# A nanobody against the helix and strand of a GST domain

A protein surface made of helix, strand and loops offers a chemical mixture of greasy side chains, charges and backbone groups. Covering any of them displaces water, so a binder has to supply a suitable partner for whatever it buries. Here the target is a GST N-terminal domain-containing protein from Pancrustacea, and the binder is a nanobody. Every structure and binding change below comes from computation, not experiment.

Target sequence: MPIDLYQLTGSPPCRAVLLTAAALEVDLNLKKVDLATGEHLKPEFIKMNPQHTIPTLDDGGFYLYESRAIMTYLANQYGKKDSLYPKDPKKRALVDQRLFFDLGTLYKSYSDYYVNYP

Starting nanobody: DVQLQESGGGSVQAGGSLTLSCTASGLDLRLYLMGWYRQAPGKERELIATILGRHLKSYKDSVQGRFIITRDNTGDNTKSTVTLQMNRLKPEDTAVYYCNTEDLLTGEETWGQGTRVTVSS

Predicted complex (target, then binder):
Amino acid sequence: MPIDLYQLTGSPPCRAVLLTAAALEVDLNLKKVDLATGEHLKPEFIKMNPQHTIPTLDDGGFYLYESRAIMTYLANQYGKKDSLYPKDPKKRALVDQRLFFDLGTLYKSYSDYYVNYP
Amino acid sequence: DVQLQESGGGSVQAGGSLTLSCTASGLDLRLYLMGWYRQAPGKERELIATILGRHLKSYKDSVQGRFIITRDNTGDNTKSTVTLQMNRLKPEDTAVYYCNTEDLLTGEETWGQGTRVTVSS
């Protein structure tokens, strides 16, 4: 089954996942979500992601949201080399440190919203 | 700085095909988003197709199945050529088509000059 990513290219968290997938050379079936018309609020979307946020991954019925979780999942599950997300615990910890730092920076800016609160 | 060179376009009868080409030149184009927009008279410019890397493609619903976007990079990734194959053209596809590149890390965009496509009934 294809790996579906529900997304918008103008969304910074979605862009992070897209860049990760391109760097890993992982094929994704990109599904555009129209936030203006409420596609993220429909029952079929909420079944995949009760938070009704993008990006949302559907990997053969395995549903996952949160861009950083999707990025590390793709690296772990489909990465052919661990250069992006190393297996070595110390190197991996430095990658995780970077991922969590960027989340904190995002909150401080107050600029991240992807219509999670209808 | 990214430099763009567009080619293709012209006039065709409904049902016909045209191919648009856009070559971007830069230092490292591997992870630039490239795509095509179009603007019909009296309408807003609309995104119709994008490609990231060689495989991550997205299409506007109205062109899905008729238009095919592809991308070829030189081995050193200093040039990237994106091709839009437009099949089963309809009069509604008449527009000026613009190539676009975006550095997804900075948001910086580069636009082509536009290529006119006319589809006659």
């Amino acid at each position: 089954m294809p790996i579906d990513l529900y997304q918008l290219t103008g969304s910074p968290p979605c862009r992070a996942v897209l860049l990760t997938a391109a760097a890993l050379e992982v094929d994704l079936n990109l599904k555009k979500v129209d936030l203006a018309t409420g596609e993220h609020l429909k029952p079929e979307f909420i079944k995949m992601n009760p938070q009704h946020t993008i990006p949302t991954l559907d990997d053969g019925g395995f549903y996952l949201y949160e861009s950083r979780a999707i990025m590390t999942y793709l690296a772990n599950q489909y990465g052919k080399k661990d250069s992006l997300y190393p297996k070595d615990p110390k190197k991996r910890a430095l990658v995780d440190q970077r991922l969590f730092f960027d989340l904190g920076t995002l909150y401080k800016s107050y600029s991240d919203y992807y219509v999670n609160y209808p | 700085d990214v430099q763009l060179q567009e080619s293709g376009g012209g006039s065709v009868q409904a049902g016909g095909s045209l191919t648009l080409s856009c070559t971007a030149s830069g230092l490292d184009l591997r992870l630039y988003l490239m795509g095509w927009y179009r603007q019909a008279p009296g309408k807003e410019r609309e995104l119709i197709a994008t490609i990231l890397g060689r495989h991550l493609k997205s299409y506007k619903d109205s062109v899905q199945g008729r238009f095919i976007i592809t991308r070829d990079n030189t081995g050193d990734n200093t040039k990237s050529t994106v091709t839009l194959q437009m099949n089963r053209l309809k009069p509604e596809d008449t527009a000026v088509y613009y190539c676009n590149t975006e550095d997804l890390l900075t948001g910086e965009e580069t636009w082509g000059q536009g290529t006119r496509v006319t589809v006659s009934s």

Residues are numbered sequentially along each chain, with no antibody numbering scheme. All replacements are in the binder's CDR loops. Each mutant is built on the running best and compared with it, and its replacements are kept only if it comes out ahead.

## The target's acidic loop and T9

According to the prediction, the D28S and H55R mutant binds better than the starting nanobody, and it becomes the running best. The start has no reliable placement on the target. Now binder R55, in CDR2, lies along the target's E25, V26 and D27, forming a salt bridge with D27 and a backbone hydrogen bond with target L28. Arginine's long, positive side chain suits this acidic loop. Binder S28 finds no lasting partner, though the paired change leaves the credit unassigned.

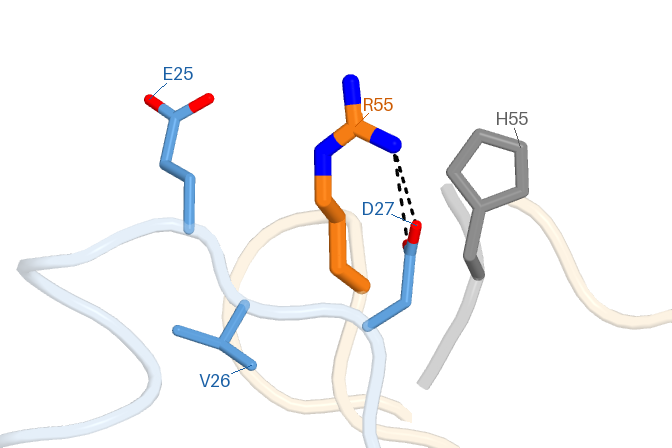
H55R beside target E25, V26 and D27, with the old side chain gray, the new one orange and target residues blue, as in all close-ups. These views use one predicted model apiece and draw its polar contacts as dashes; the description keeps to bonds found in a majority of the models.

The next replacement is E102D in CDR3, and the predicted result is weaker binding. Binder E102 only grazes target T9, yet with aspartate the complex has no dependable arrangement. So faint a contact does little to explain the loss.

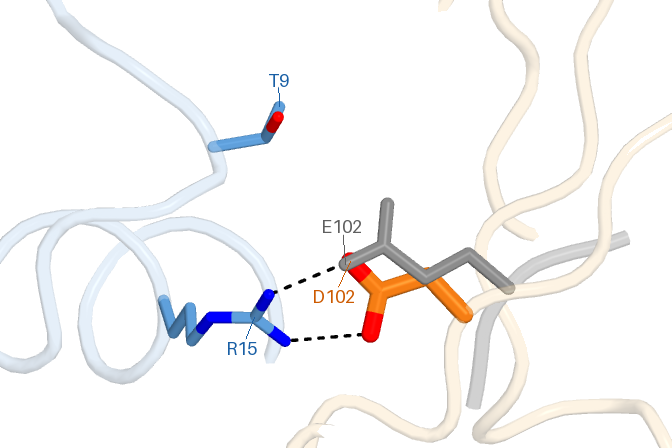
E102D with target T9 and R15.

With K57V and L104E, predicted binding drops sharply, and the model cannot place the binder with confidence. In the running best, binder K57 makes backbone hydrogen bonds with the target's strand at L28 and L30. Binder L104 rests against target L19, and its backbone hydrogen-bonds to target Y107. Valine keeps the backbone groups, so a charge beside greasy L19 is the likelier culprit, although the pair cannot prove it.

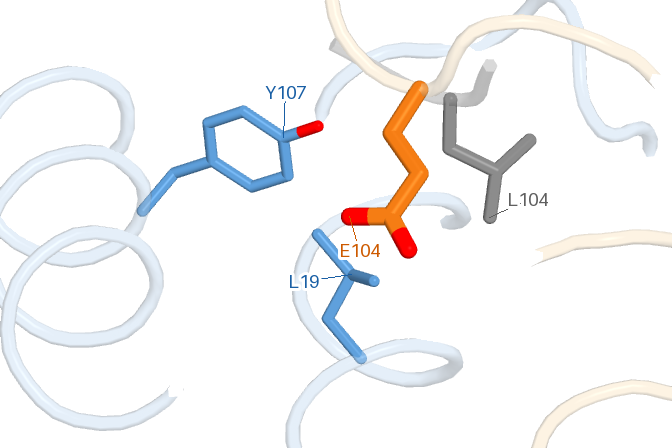
L104E laid onto the earlier design's pose, with target L19 and Y107.

## The leucines of the helix and strand

The L33M mutant is predicted to bind far better and takes over as the running best. In CDR1, the old leucine merely brushes target T9, whereas methionine settles against target L30. Its unbranched, flexible chain probably reaches a hydrophobic surface that leucine cannot.

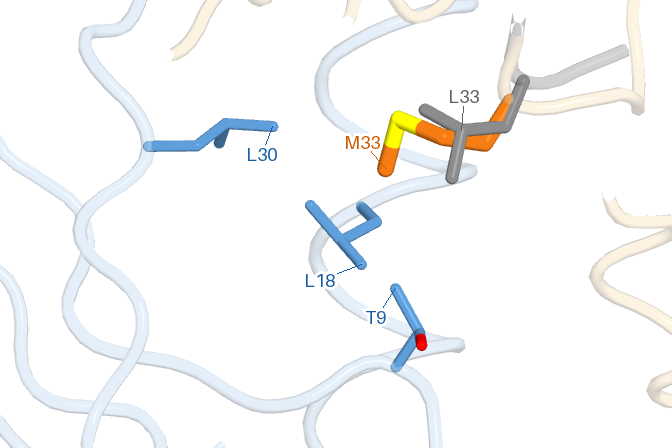
L33M with target T9, L18 and L30.

Changing the binder by L104Q brings a large predicted loss. Binder L104 now sits against target T9 and L19, with a backbone hydrogen bond to target R15; glutamine leaves the binder without a credible pose. Since glutamine is neutral, this and the earlier glutamate suggest that polarity itself is unwelcome here.

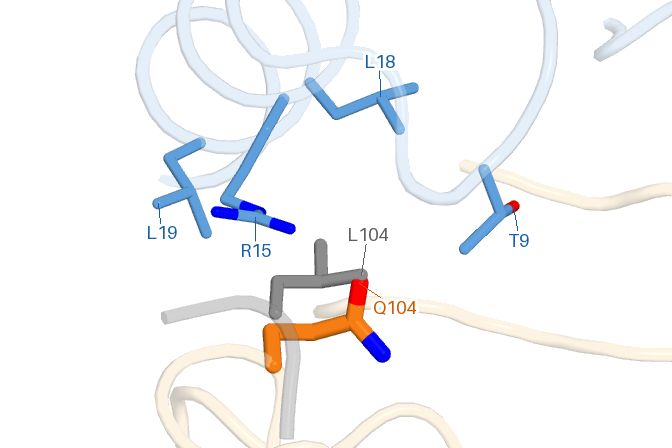
L104Q with target T9, R15, L18 and L19.

If L52N and R54I are applied, binding is expected to fall steeply, with no convincing complex. Binder L52 covers L18 and A22 on the target's helix, while binder R54 has no regular partner. Asparagine would put a polar amide against hydrocarbon, a plausible cause of the loss.

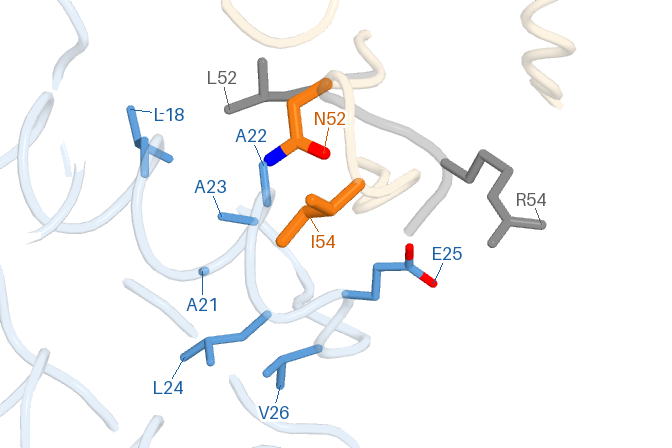
L52N and R54I laid onto the earlier design's pose, with target L18 and A21 through V26.

By prediction, R54K binds about as well as the running best. Neither arginine nor lysine holds on to the target, so this swap of positive side chains changes little, even though binder L31 loses touch with target L19.

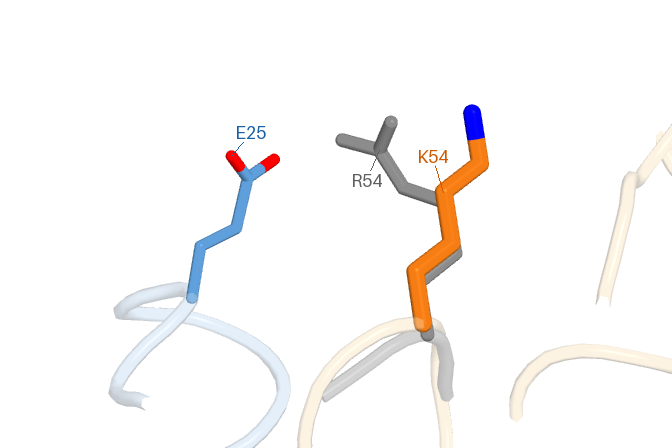
R54K with target E25.

Next come L52I and E102G, and predicted binding suffers. Isoleucine keeps target L18 but trades A22 for L30, while glycine gives up the hydrogen bond that binder E102 now makes to target T9. Binder S58 gains a hydrogen bond to the backbone of target L30, and binder L104 meets target R15, but these evidently do not compensate. Either the altered branching or the missing glutamate could be responsible.

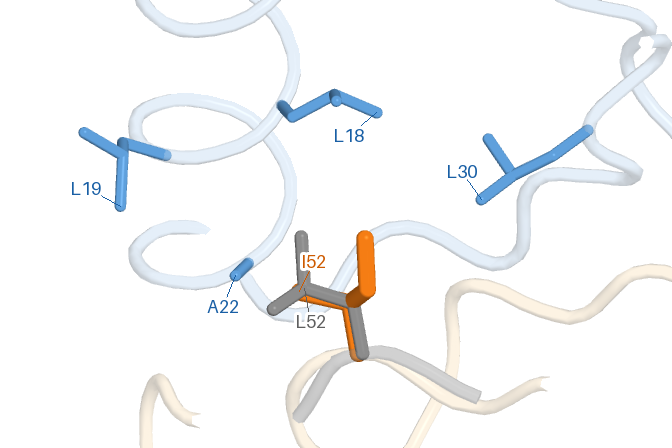
L52I with target L18, L19, A22 and L30.

## CDR2 and its neighbors along the strand

With L52A and R55N, modelled binding goes far down and the pose becomes uncertain. Alanine is probably too small to span target L18 and A22, and asparagine cannot form the salt bridge with target D27. Removing the arginine also removes a positive charge near target K80, but any relief appears to be outweighed.

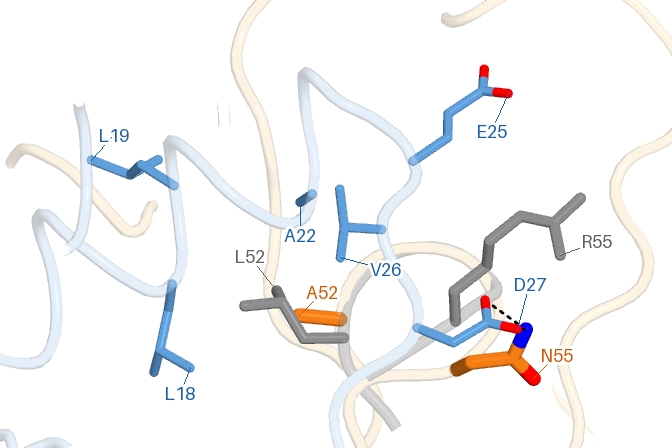
R55N and L52A with target L18, L19, A22, E25, V26 and D27.

The prediction has the L56F and E102S mutant binding far worse, with no trustworthy placement. Binder L56 nestles between helix and strand, among target L18, A21, A22, L28 and L30. A rigid aromatic ring may not fit there, and serine may fall short of target T9.

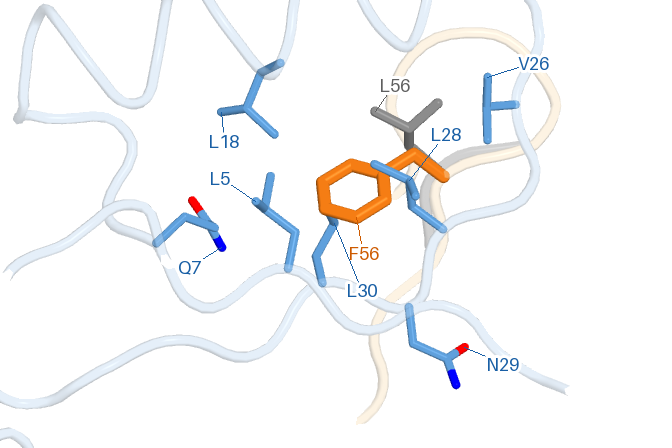
L56F laid onto the earlier design's pose, with target L5, Q7, L18, V26, L28, N29 and L30.

The replacements K57F and S58I lead to a severe predicted impairment, again without a settled pose. Binder K57 pairs with the target's strand through its backbone, and the small S58 lies against target L30. Added bulk may keep the backbones apart, though either replacement could be at fault.

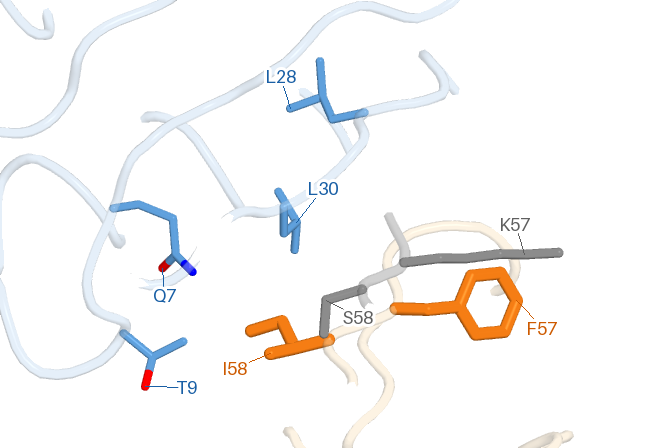
K57F and S58I with target Q7, T9, L28 and L30.

If S58G and L105R are applied, predicted binding goes up, and both pass into the new running best. Where serine pressed against target L30, glycine only skims N29 and L30. Binder L105 had just grazed target L19, and arginine keeps no contact at all. The gains appear elsewhere: binder M33 reaches target L18, and binder L104 lies against target R15. Perhaps the changes let these hydrophobic side chains seat more fully.

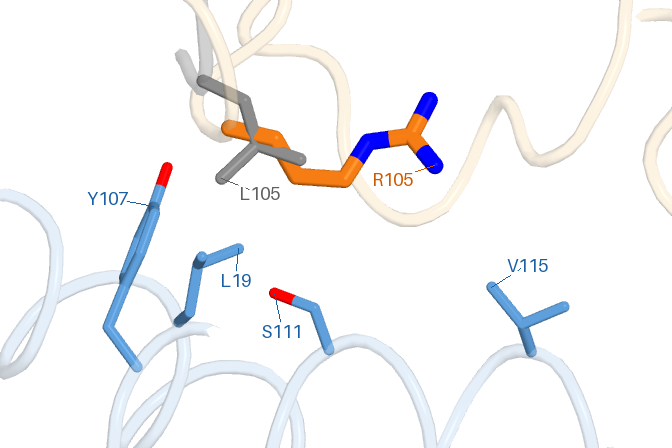
L105R with target L19, Y107, S111 and V115.

The L31V and K57I mutant is predicted to bind much like the running best. Valine still meets target L19, and isoleucine preserves the backbone hydrogen bonds to target L28 and L30. Position 57 therefore seems to need neither lysine's charge nor an unbranched side chain.

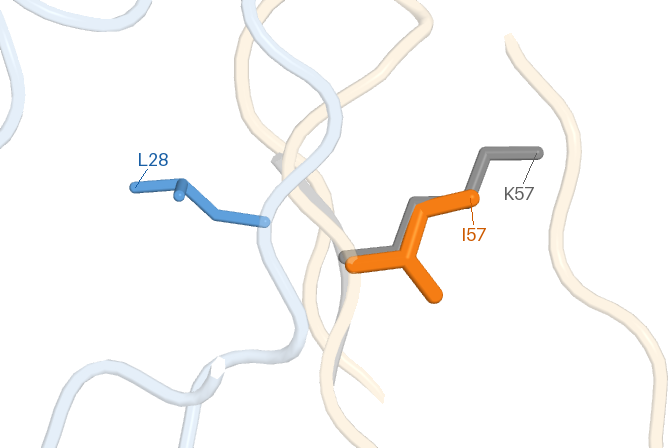
K57I with target L28.

The binder next receives G53T, with no net effect on computed binding. Glycine has no lasting contact, and threonine just brushes target A22. Binder L47 and T50 pick up target K32 and L30 respectively, while binder L56 loses target L18 and L30. The gains and losses may simply cancel.

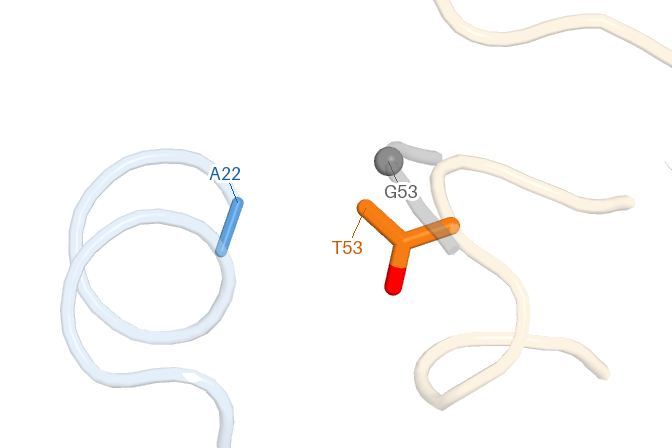
G53T with target A22.

## CDR3 and the groove under CDR2

With E102D and R105L, binding is expected to go down. Aspartate keeps the hydrogen bond to target T9, and the restored leucine leans on target Y107 and hydrogen-bonds to it through the backbone. Binder T50 gains target L30, but binder L56 slips off target L18. These contacts give no clear explanation, although the result agrees with the earlier loss from E102D alone.

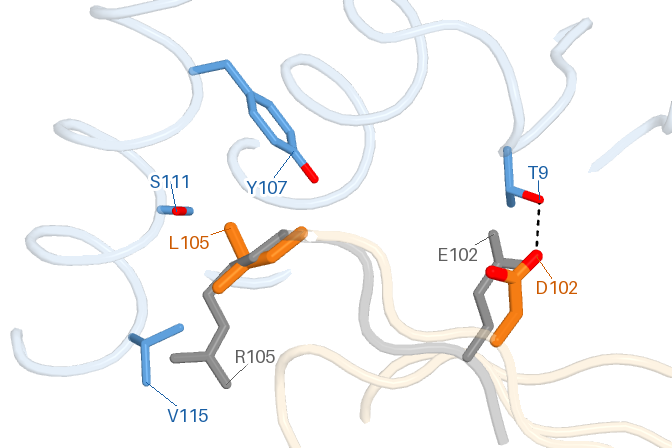
R105L and E102D with target T9, Y107, S111 and V115.

According to the prediction, R55S and L56E together bind far worse than the running best. Serine keeps the backbone bond to target L28 and still touches D27, but loses the salt bridge and the contacts with E25 and V26. Glutamate stays in the groove and hydrogen-bonds to the backbone of target A22, while losing L18. That bond probably cannot repay the cost of burying a charge among leucines and alanines.

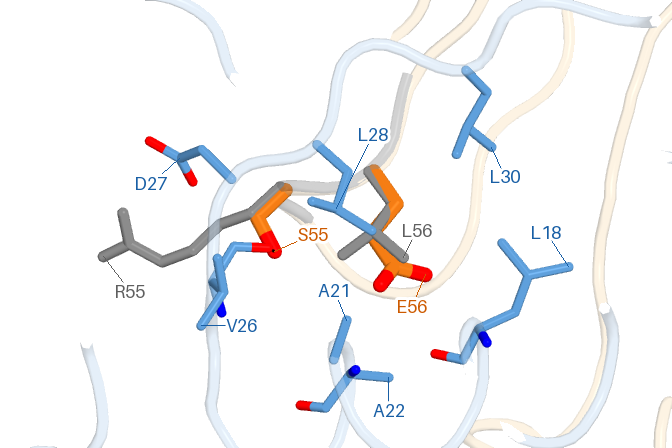
L56E and R55S with target L18, A21, A22, V26, D27, L28 and L30.

The replacement T106I leaves predicted binding essentially unchanged. Threonine has no consistent partner, isoleucine only grazes target R15 and Y107, and binder L56 loses target L18. Extra hydrocarbon at this edge seems to buy little.

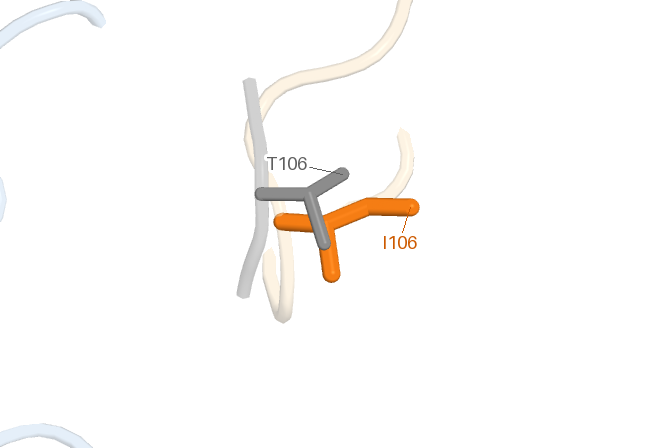
T106I, with no target residue close enough to be drawn.

## What this target wants

The best design overall carries D28S, L33M, H55R, S58G and L105R. It has a confidently modelled interface and is predicted to bind far better than the start.

Final nanobody: DVQLQESGGGSVQAGGSLTLSCTASGLSLRLYMMGWYRQAPGKERELIATILGRRLKGYKDSVQGRFIITRDNTGDNTKSTVTLQMNRLKPEDTAVYYCNTEDLRTGEETWGQGTRVTVSS

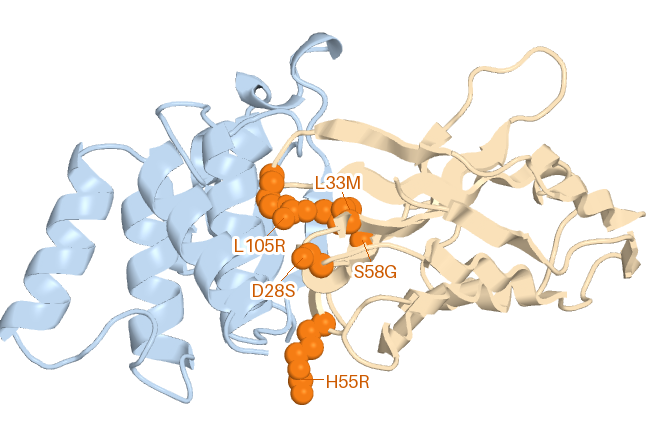
The whole final complex, with the target pale blue, the binder pale orange and side chains that differ from the start as orange spheres.

The predictions favor aliphatic cover for the target's L18, L19, A22 and L30. On the binder, that means methionine at 33 and leucines at 52, 56 and 104, with leucine or valine at 31. The evidence is cleanest at 33 and 104, where single replacements have large effects.

Around that core, they favor binder R55 beside target D27, binder E102 near target T9, and a backbone at 57 free to pair with the target's strand. A small residue at 58 and arginine at 105 are favored as a pair. Binder positions 53, 54 and 106 tolerate some variation without predicted gain.

The predictions argue against polar side chains at binder 52, 56 and 104, and against shortening R55 or E102. They also discourage trimming 52 to alanine, placing phenylalanine at 56, or adding bulk at both 57 and 58, though most of these warnings rest on paired replacements.